The target is the putative transcriptional regulatory protein YedW from Legionella.

Target sequence: MNKKYILLIEDNESIRKSLVWALEEESYPIITASNGKLALNLLEKEPLPSLIILDLMMPEMDGWTFRDQQKRNARTREIPTIITSARNRLDEILHHFPNELLLPKPFDMNHLLAIIEQKISFN

Starting minibinder sequence: YREVKAWLARKLDELAAIKDGLSRDEFRRELERFLAETERRHRRYEENRARYSPEDQEMLEILFGIHESFLRHEIARV

This is the structural model for those sequences.
Amino acid sequence: MNKKYILLIEDNESIRKSLVWALEEESYPIITASNGKLALNLLEKEPLPSLIILDLMMPEMDGWTFRDQQKRNARTREIPTIITSARNRLDEILHHFPNELLLPKPFDMNHLLAIIEQKISFN
Amino acid sequence: YREVKAWLARKLDELAAIKDGLSRDEFRRELERFLAETERRHRRYEENRARYSPEDQEMLEILFGIHESFLRHEIARV
Repeated sequence: MNKKYILLIEDNESIRKSLVWALEEESYPIITASNGKLALNLLEKEPLPSLIILDLMMPEMDGWTFRDQQKRNARTREIPTIITSARNRLDEILHHFPNELLLPKPFDMNHLLAIIEQKISFN
Repeated sequence: YREVKAWLARKLDELAAIKDGLSRDEFRRELERFLAETERRHRRYEENRARYSPEDQEMLEILFGIHESFLRHEIARV
């Protein structure tokens, strides 16, 4: 399989379902992980995703731990990553990770899709 | 919070199951009905906001905001 795909890391069932729906309607292949541990296991395999959407509000192996391990691995650290989090956590995230692509929740679906198109559609 | 999340997940499954059996106009009307139901629950939450913990307030505002945006996007697509 040489298909590009998006990895969505989101534990909230209804949010995950609506994002999968919207992304599949745009013809983006998508694979999901409900926690960071499962997501790291997926990153041990080929092919790697073309883009990651990471929820930092997850309770199991939180998104902070996932992001730290992603950045330590040369295979995965360059994968474009959209970080979603509660609006009141943005300053904390930017202090810890100053150059992140952040999308605060609740976000506009059009805004998310525009960012994805920007990061993937070239080529 | 858990009740609203479960309701949203159930409604998404119901819509997915009927989508292929509906005309474009029929499907759009179902999406509009779902949006109206979501907005009614959102207003009810706002009217009772003080009864929820700060954590539940944050999560409910996220659920309503994301799903209303999703539904408006899907209605416009149809």

All structures and outcomes here are computed, so a prediction decides each comparison, not an assay.

Does changing binder S to T at position 23 improve binding over the template, meaning the best design so far? No, predicted binding is on a par. Neither side chain makes steady contact with the target from this loop, and the starting design remains the template.

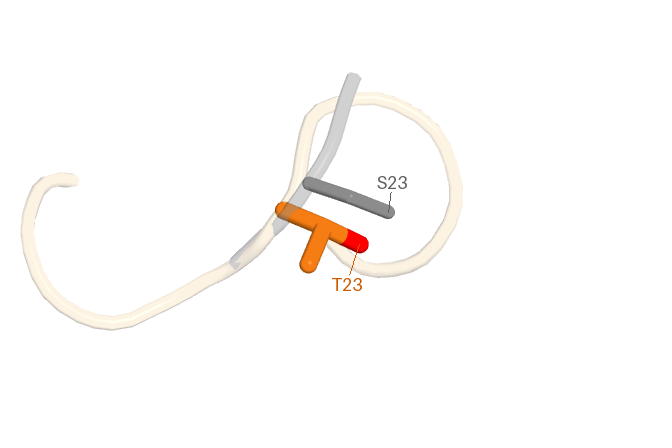
S to T at position 23, old side chain gray and new orange; target residues, blue in close-ups, are too distant to appear. Here and below, any dashes link polar atoms that lie close in one sampled model; some don't hold up in repeat predictions, and the text doesn't count them.

Is binding diminished by L to A at position 8, E to K at 58 and S to T at 69? Yes, it is predicted to be diminished. In helix 3, K58 rests against target A86 instead of hydrogen bonding to N88. T69 keeps the bond to the target's M109 backbone but loses the one to D108. Position 8 only grazes target S14 either way. Either lost bond could matter, but the mutations are not separated.

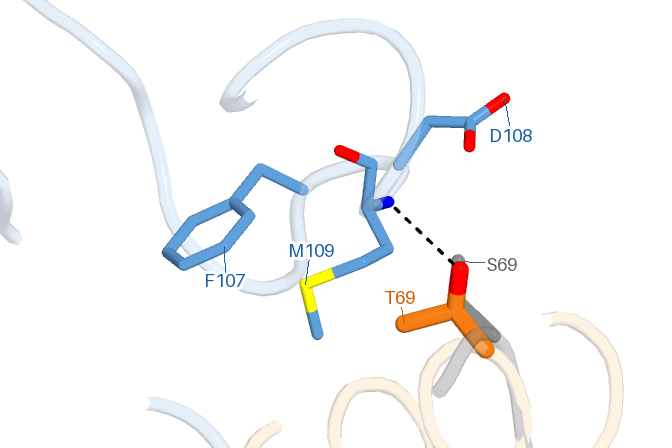
S to T at position 69, with target F107, D108 and M109.

How does L to S at position 12 rank against the template? Below it in predicted binding. The helix 1 leucine lies across target S14, K17 and S18, whereas serine merely brushes W21. Binder K5 and A9 also lose their packing. Although new contacts form elsewhere, this helix seems to need the larger nonpolar side chain to sit well.

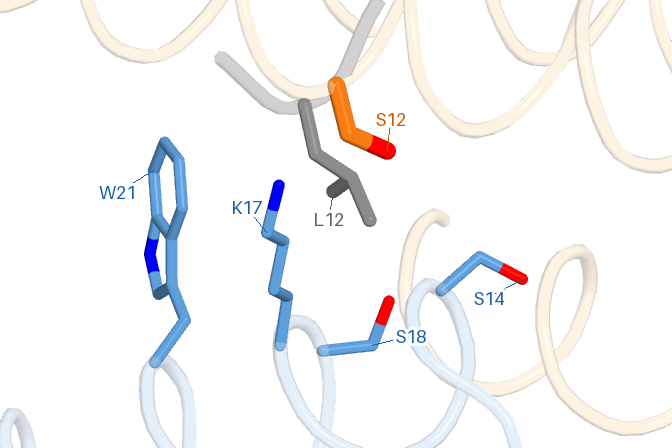
L to S at position 12, with target S14, K17, S18 and W21.

Is the target bound less tightly after K to E at position 5? No, more tightly, as modelled. The glutamate in helix 1 still leans on target N12 and adds hydrogen bonds to it and to the E13 backbone. These plausibly outweigh the bond that binder Y1 loses to N12. This variant becomes the template.

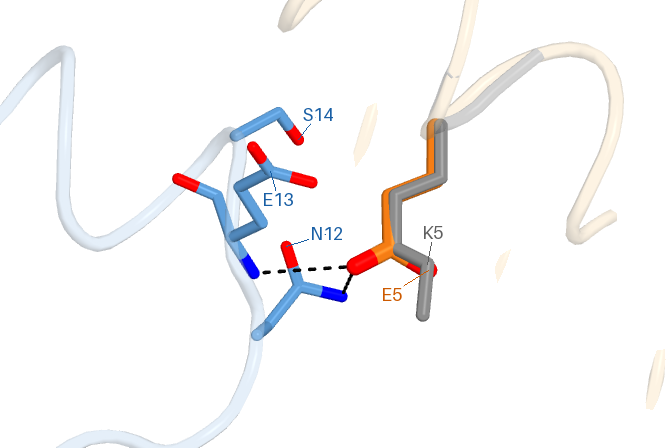
K to E at position 5, with target N12, E13 and S14.

Does the variant with I to V at position 18, E to V at 58 and E to Q at 74 lose affinity? No, it gains predicted affinity. Binder E74 sits near target E25, a like charge. Neutral Q74 hydrogen bonds to E25 while keeping the bond to W21, and binder R77 gains a salt bridge to E25. V58 gives up the bond to target N88, binder I62 gains contact with A86, and position 18 stays off the interface. Relief of repulsion is a likely contributor, though not isolated. All three mutations carry forward.

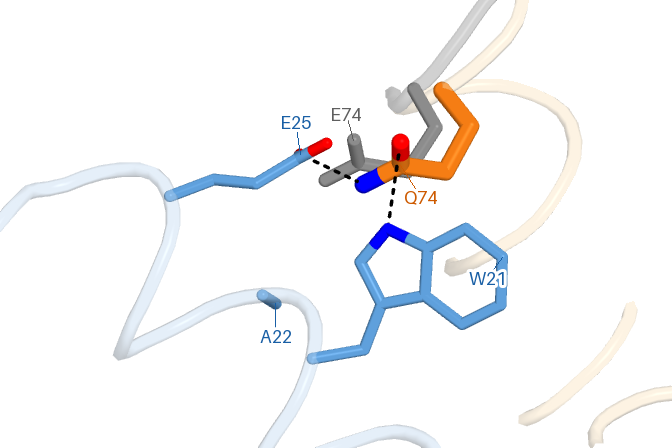
E to Q at position 74, with target W21, A22 and E25.

Does Y to F at position 45 improve binding? No, computed binding is on a par. This helix 2 position has no lasting contact with the target, with or without the hydroxyl, and the template keeps tyrosine.

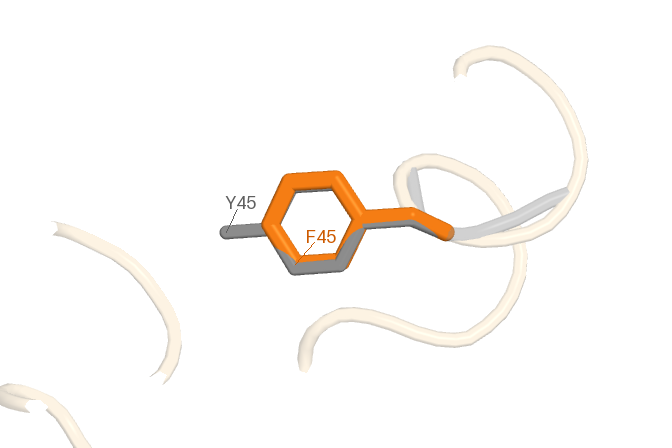
Y to F at position 45, with no target residue near enough to draw.

Is binding diminished by L to H at position 60? No, it is predicted to be enhanced. Neither residue steadily touches the target from this spot in helix 3, so the contacts do not explain the gain. H60 joins the template.

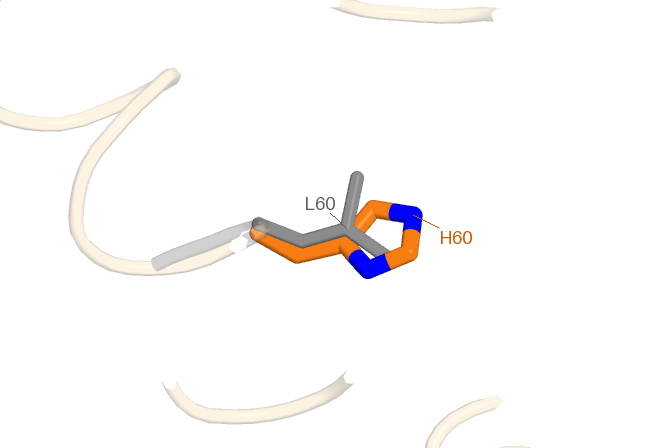
L to H at position 60, with no target residue near enough to draw.

Where does the variant with R to N at position 51, E to D at 61 and H to G at 67 rank? Level with the template in predicted binding, so it is not kept. Glycine removes the histidine's hydrogen bonds to target S14 and its packing against S14 and I15, while binder L8 settles onto S14. Position 51 makes no steady contact, and 61 only skims target P106. H67 appears dispensable in this combination, despite its contacts.

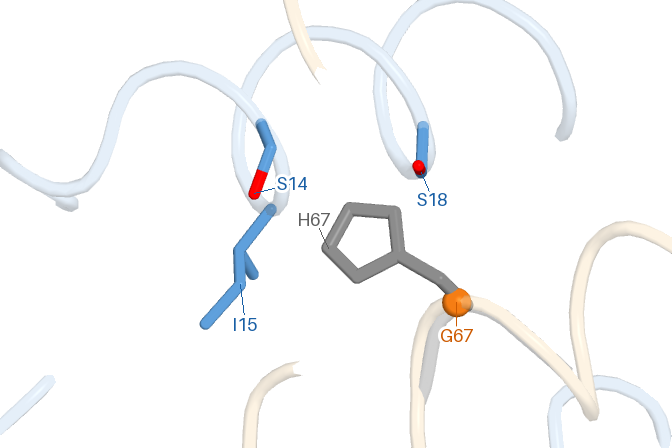
H to G at position 67, with target S14, I15 and S18.

Is the target bound less tightly after L to R at position 15, S to E at 69 and Q to I at 74? Yes, far less tightly in the prediction. In the template, L15 and Q74 lie against target W21, Q74 bonds to W21 and E25, and S69 bonds to target D108 and the M109 backbone. The variant cannot be placed reliably, so its contacts are unknown. An acid beside D108 and disrupted packing around W21 are both possible causes.

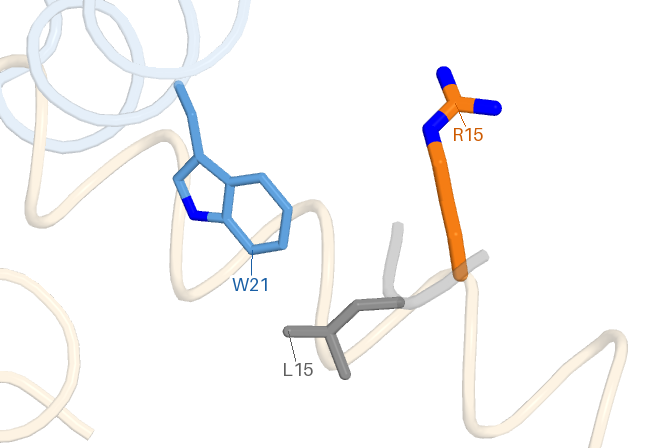
L to R at position 15, with target W21, the variant overlaid on the template's pose.

Does R to N at position 77 cost affinity? No, predicted affinity is preserved. The arginine near the end of helix 3 forms salt bridges with target E25 and E26. Asparagine holds neither, and binder Q74 loses its packing against W21. These bridges apparently add little, as is common for exposed charge pairs. The template keeps R77.

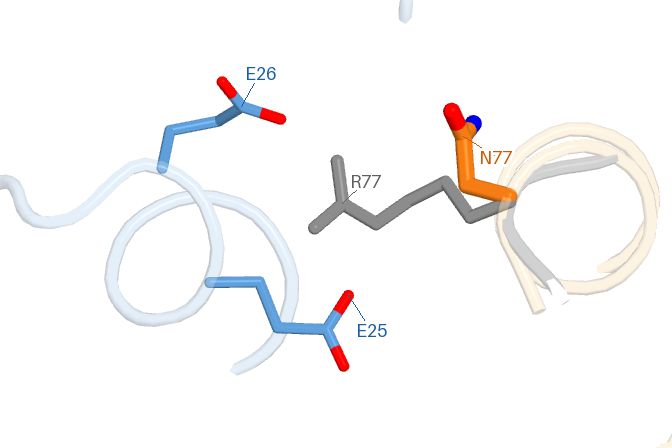
R to N at position 77, with target E25 and E26.

Does F to K at position 70 improve binding? No, predicted binding declines sharply. The helix 3 phenylalanine nestles among target S18, W21, A22 and M109. Lysine retains W21 and A22, bonds to the A22 backbone and pairs with E25 and E26, but leaves S18 and M109. Helix 1 contacts shift too. The new salt bridges seem a poor substitute for a ring filling this largely nonpolar site.

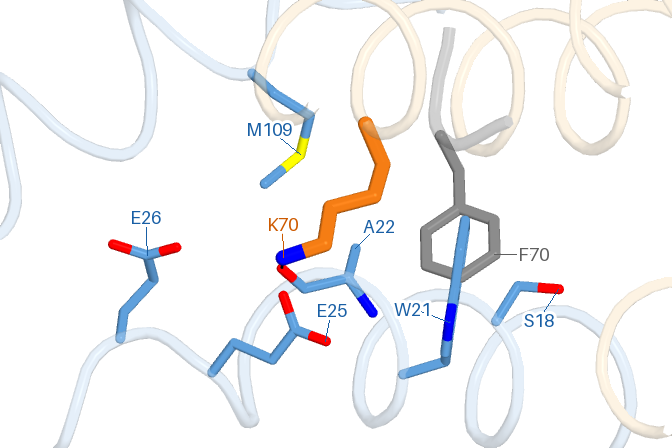
F to K at position 70, with target S18, W21, A22, E25, E26 and M109.

Is binding diminished by A to R at position 16? No, it is undiminished in the model. Both residues touch target W21 from helix 1, and arginine adds a salt bridge to target E24. Meanwhile, binder Q74 loses its bond to W21 and R77 its packing against E25, perhaps cancelling any benefit. The template is unchanged.

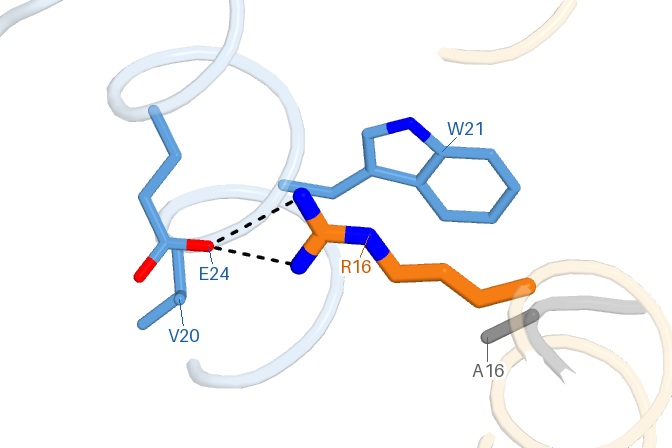
A to R at position 16, with target V20, W21 and E24.

How does the variant with R to K at position 2, A to S at 9 and A to E at 76 rank? Its predicted binding is level with the template, which stays. S9 keeps alanine's contacts with target E13 and S14 and adds a hydrogen bond to K17, but binder L12 and D13 lose some packing. K2 is off the interface, and E76 just reaches target N110.

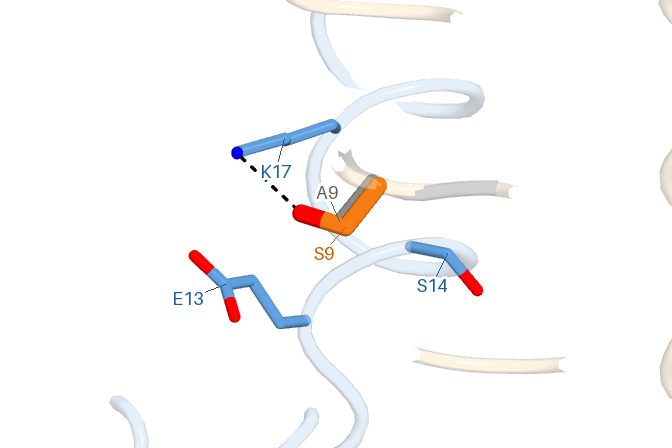
A to S at position 9, with target E13, S14 and K17.

Is the target bound less tightly after E to D at position 5, R to D at 44 and V to Q at 58? No, about equally tightly by prediction. D5 hydrogen bonds to target N12 and S14, though it lies near the like charge of E13. Q58 bonds to target N88 and touches A86, which binder I62 lets go. Position 44 has no steady contact. Gains and losses may balance, and the template stands.

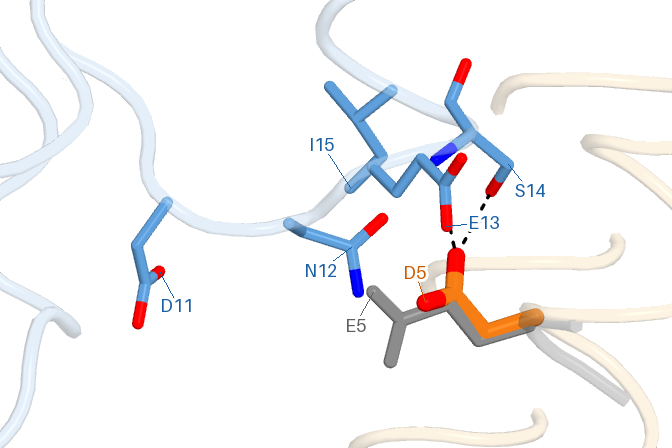
E to D at position 5, with target N12, E13 and S14.

Does the variant with A to V at position 9 lose affinity? No, computed affinity is preserved. Valine extends the contact from target E13 and S14 to K17, and binder L8 meets S14. However, binder L12 stops packing against S18, and D13 against K17. The extra bulk seems only to redistribute contacts, and A9 stays.

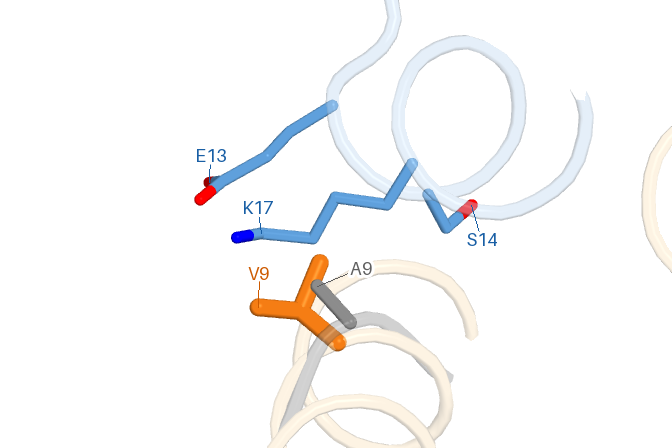
A to V at position 9, with target E13, S14 and K17.

Does combining A to S at position 9, V to I at 18 and H to L at 60 improve binding? No, predicted binding declines. S9 adds hydrogen bonds to target E13 and K17, binder D13 loses packing against K17, and positions 18 and 60 remain off the interface. Since S9 is tolerated in an earlier variant and H60 helps on its own, the return to L60 is the likeliest cause, though the contacts do not show why.

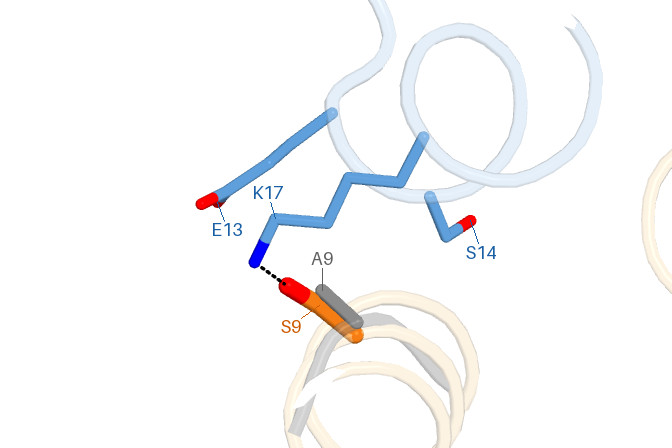
A to S at position 9, with target E13, S14 and K17.

Is binding diminished by D to N at position 13? No, it is expected to be undiminished. This helix 1 mutation trades a salt bridge with target K17 for a hydrogen bond and removes a negative charge near target E13. Lost attraction and relieved repulsion may offset each other. The template keeps D13.

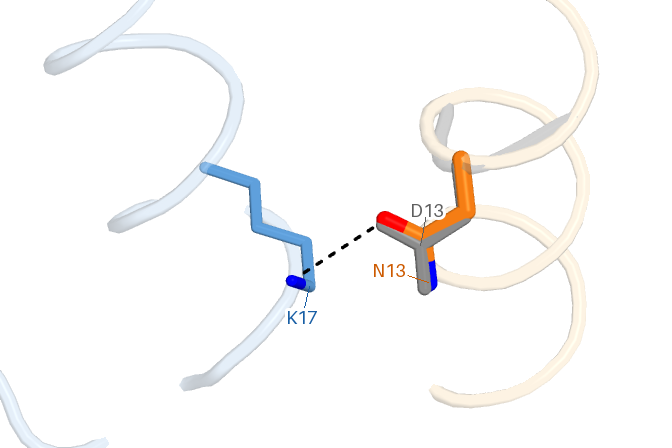
D to N at position 13, with target K17.

Where does the variant with A to D at position 16, F to Y at 70 and Q to I at 74 rank? Far below the template in predicted binding. Y70 keeps target S18 and M109 but exchanges W21 and A22 for L19 and F107. D16 and I74 still touch W21, although isoleucine cannot make glutamine's hydrogen bonds. Binder K19 and R77 lose their salt bridges to target E25, while H73 gains a bond to E26. Disruption around W21 and E25 probably matters, but no single mutation can be blamed.

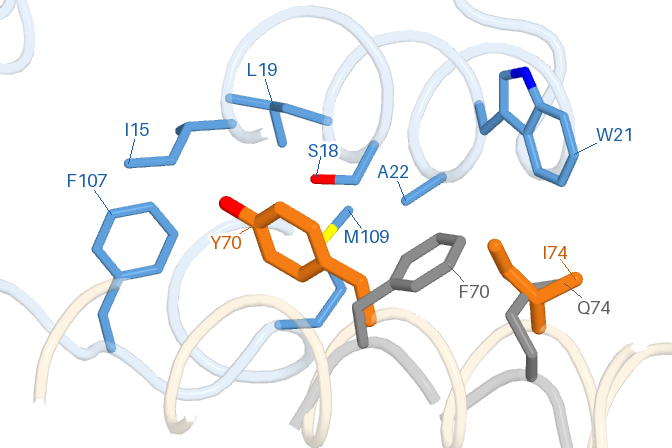
F to Y at position 70 and Q to I at 74, with target S18, L19, W21, A22, F107 and M109.

The best design overall carries K to E at position 5, I to V at 18, E to V at 58, L to H at 60 and E to Q at 74. It is predicted to bind far better than the start, with a confidently modelled interface.

Final sequence: YREVEAWLARKLDELAAVKDGLSRDEFRRELERFLAETERRHRRYEENRARYSPEDQVMHEILFGIHESFLRHQIARV

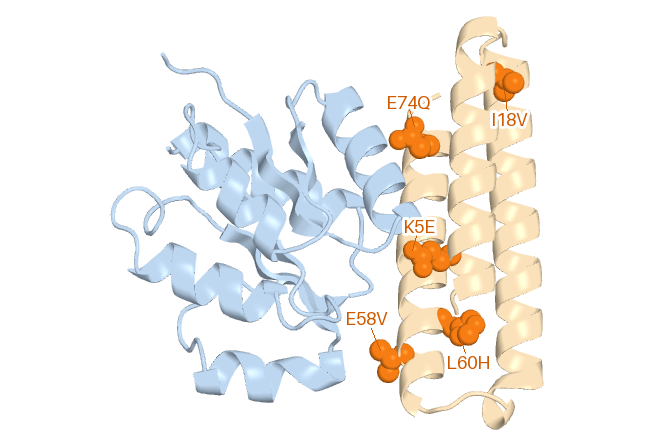
The final complex, target pale blue and binder pale orange, with side chains that differ from the start as orange spheres.

The predictions favor a binder that packs nonpolar side chains from helices 1 and 3 against the target helix bearing S14, S18 and W21. The clearest cases are phenylalanine at binder position 70 and leucine at 12. Binder L15, A16 and F27 also surround W21, while I62, L63 and I66 cover target I15, M57 and K105 to F107, and H73 meets M109 and L113. The need for these supporting contacts is inferred mainly from the structure.

Among the binder's polar positions, the predictions favor an acidic hydrogen bond acceptor at 5, beside target N12, and histidine at 60, for reasons the contacts leave open. With less certainty, because those mutations come in groups, they favor serine at 69 facing target D108 and neutral glutamine at 74 between W21 and E25. Positions 9, 13, 16, 67 and 77 tolerate change. The things to avoid are a small polar residue at 12, lysine at 70, and combinations that strip hydrogen bonds from 69 or 74. Added salt bridges to the target's E24, E25 and E26 are not by themselves enough to improve predicted binding, and should not come at the expense of nonpolar packing.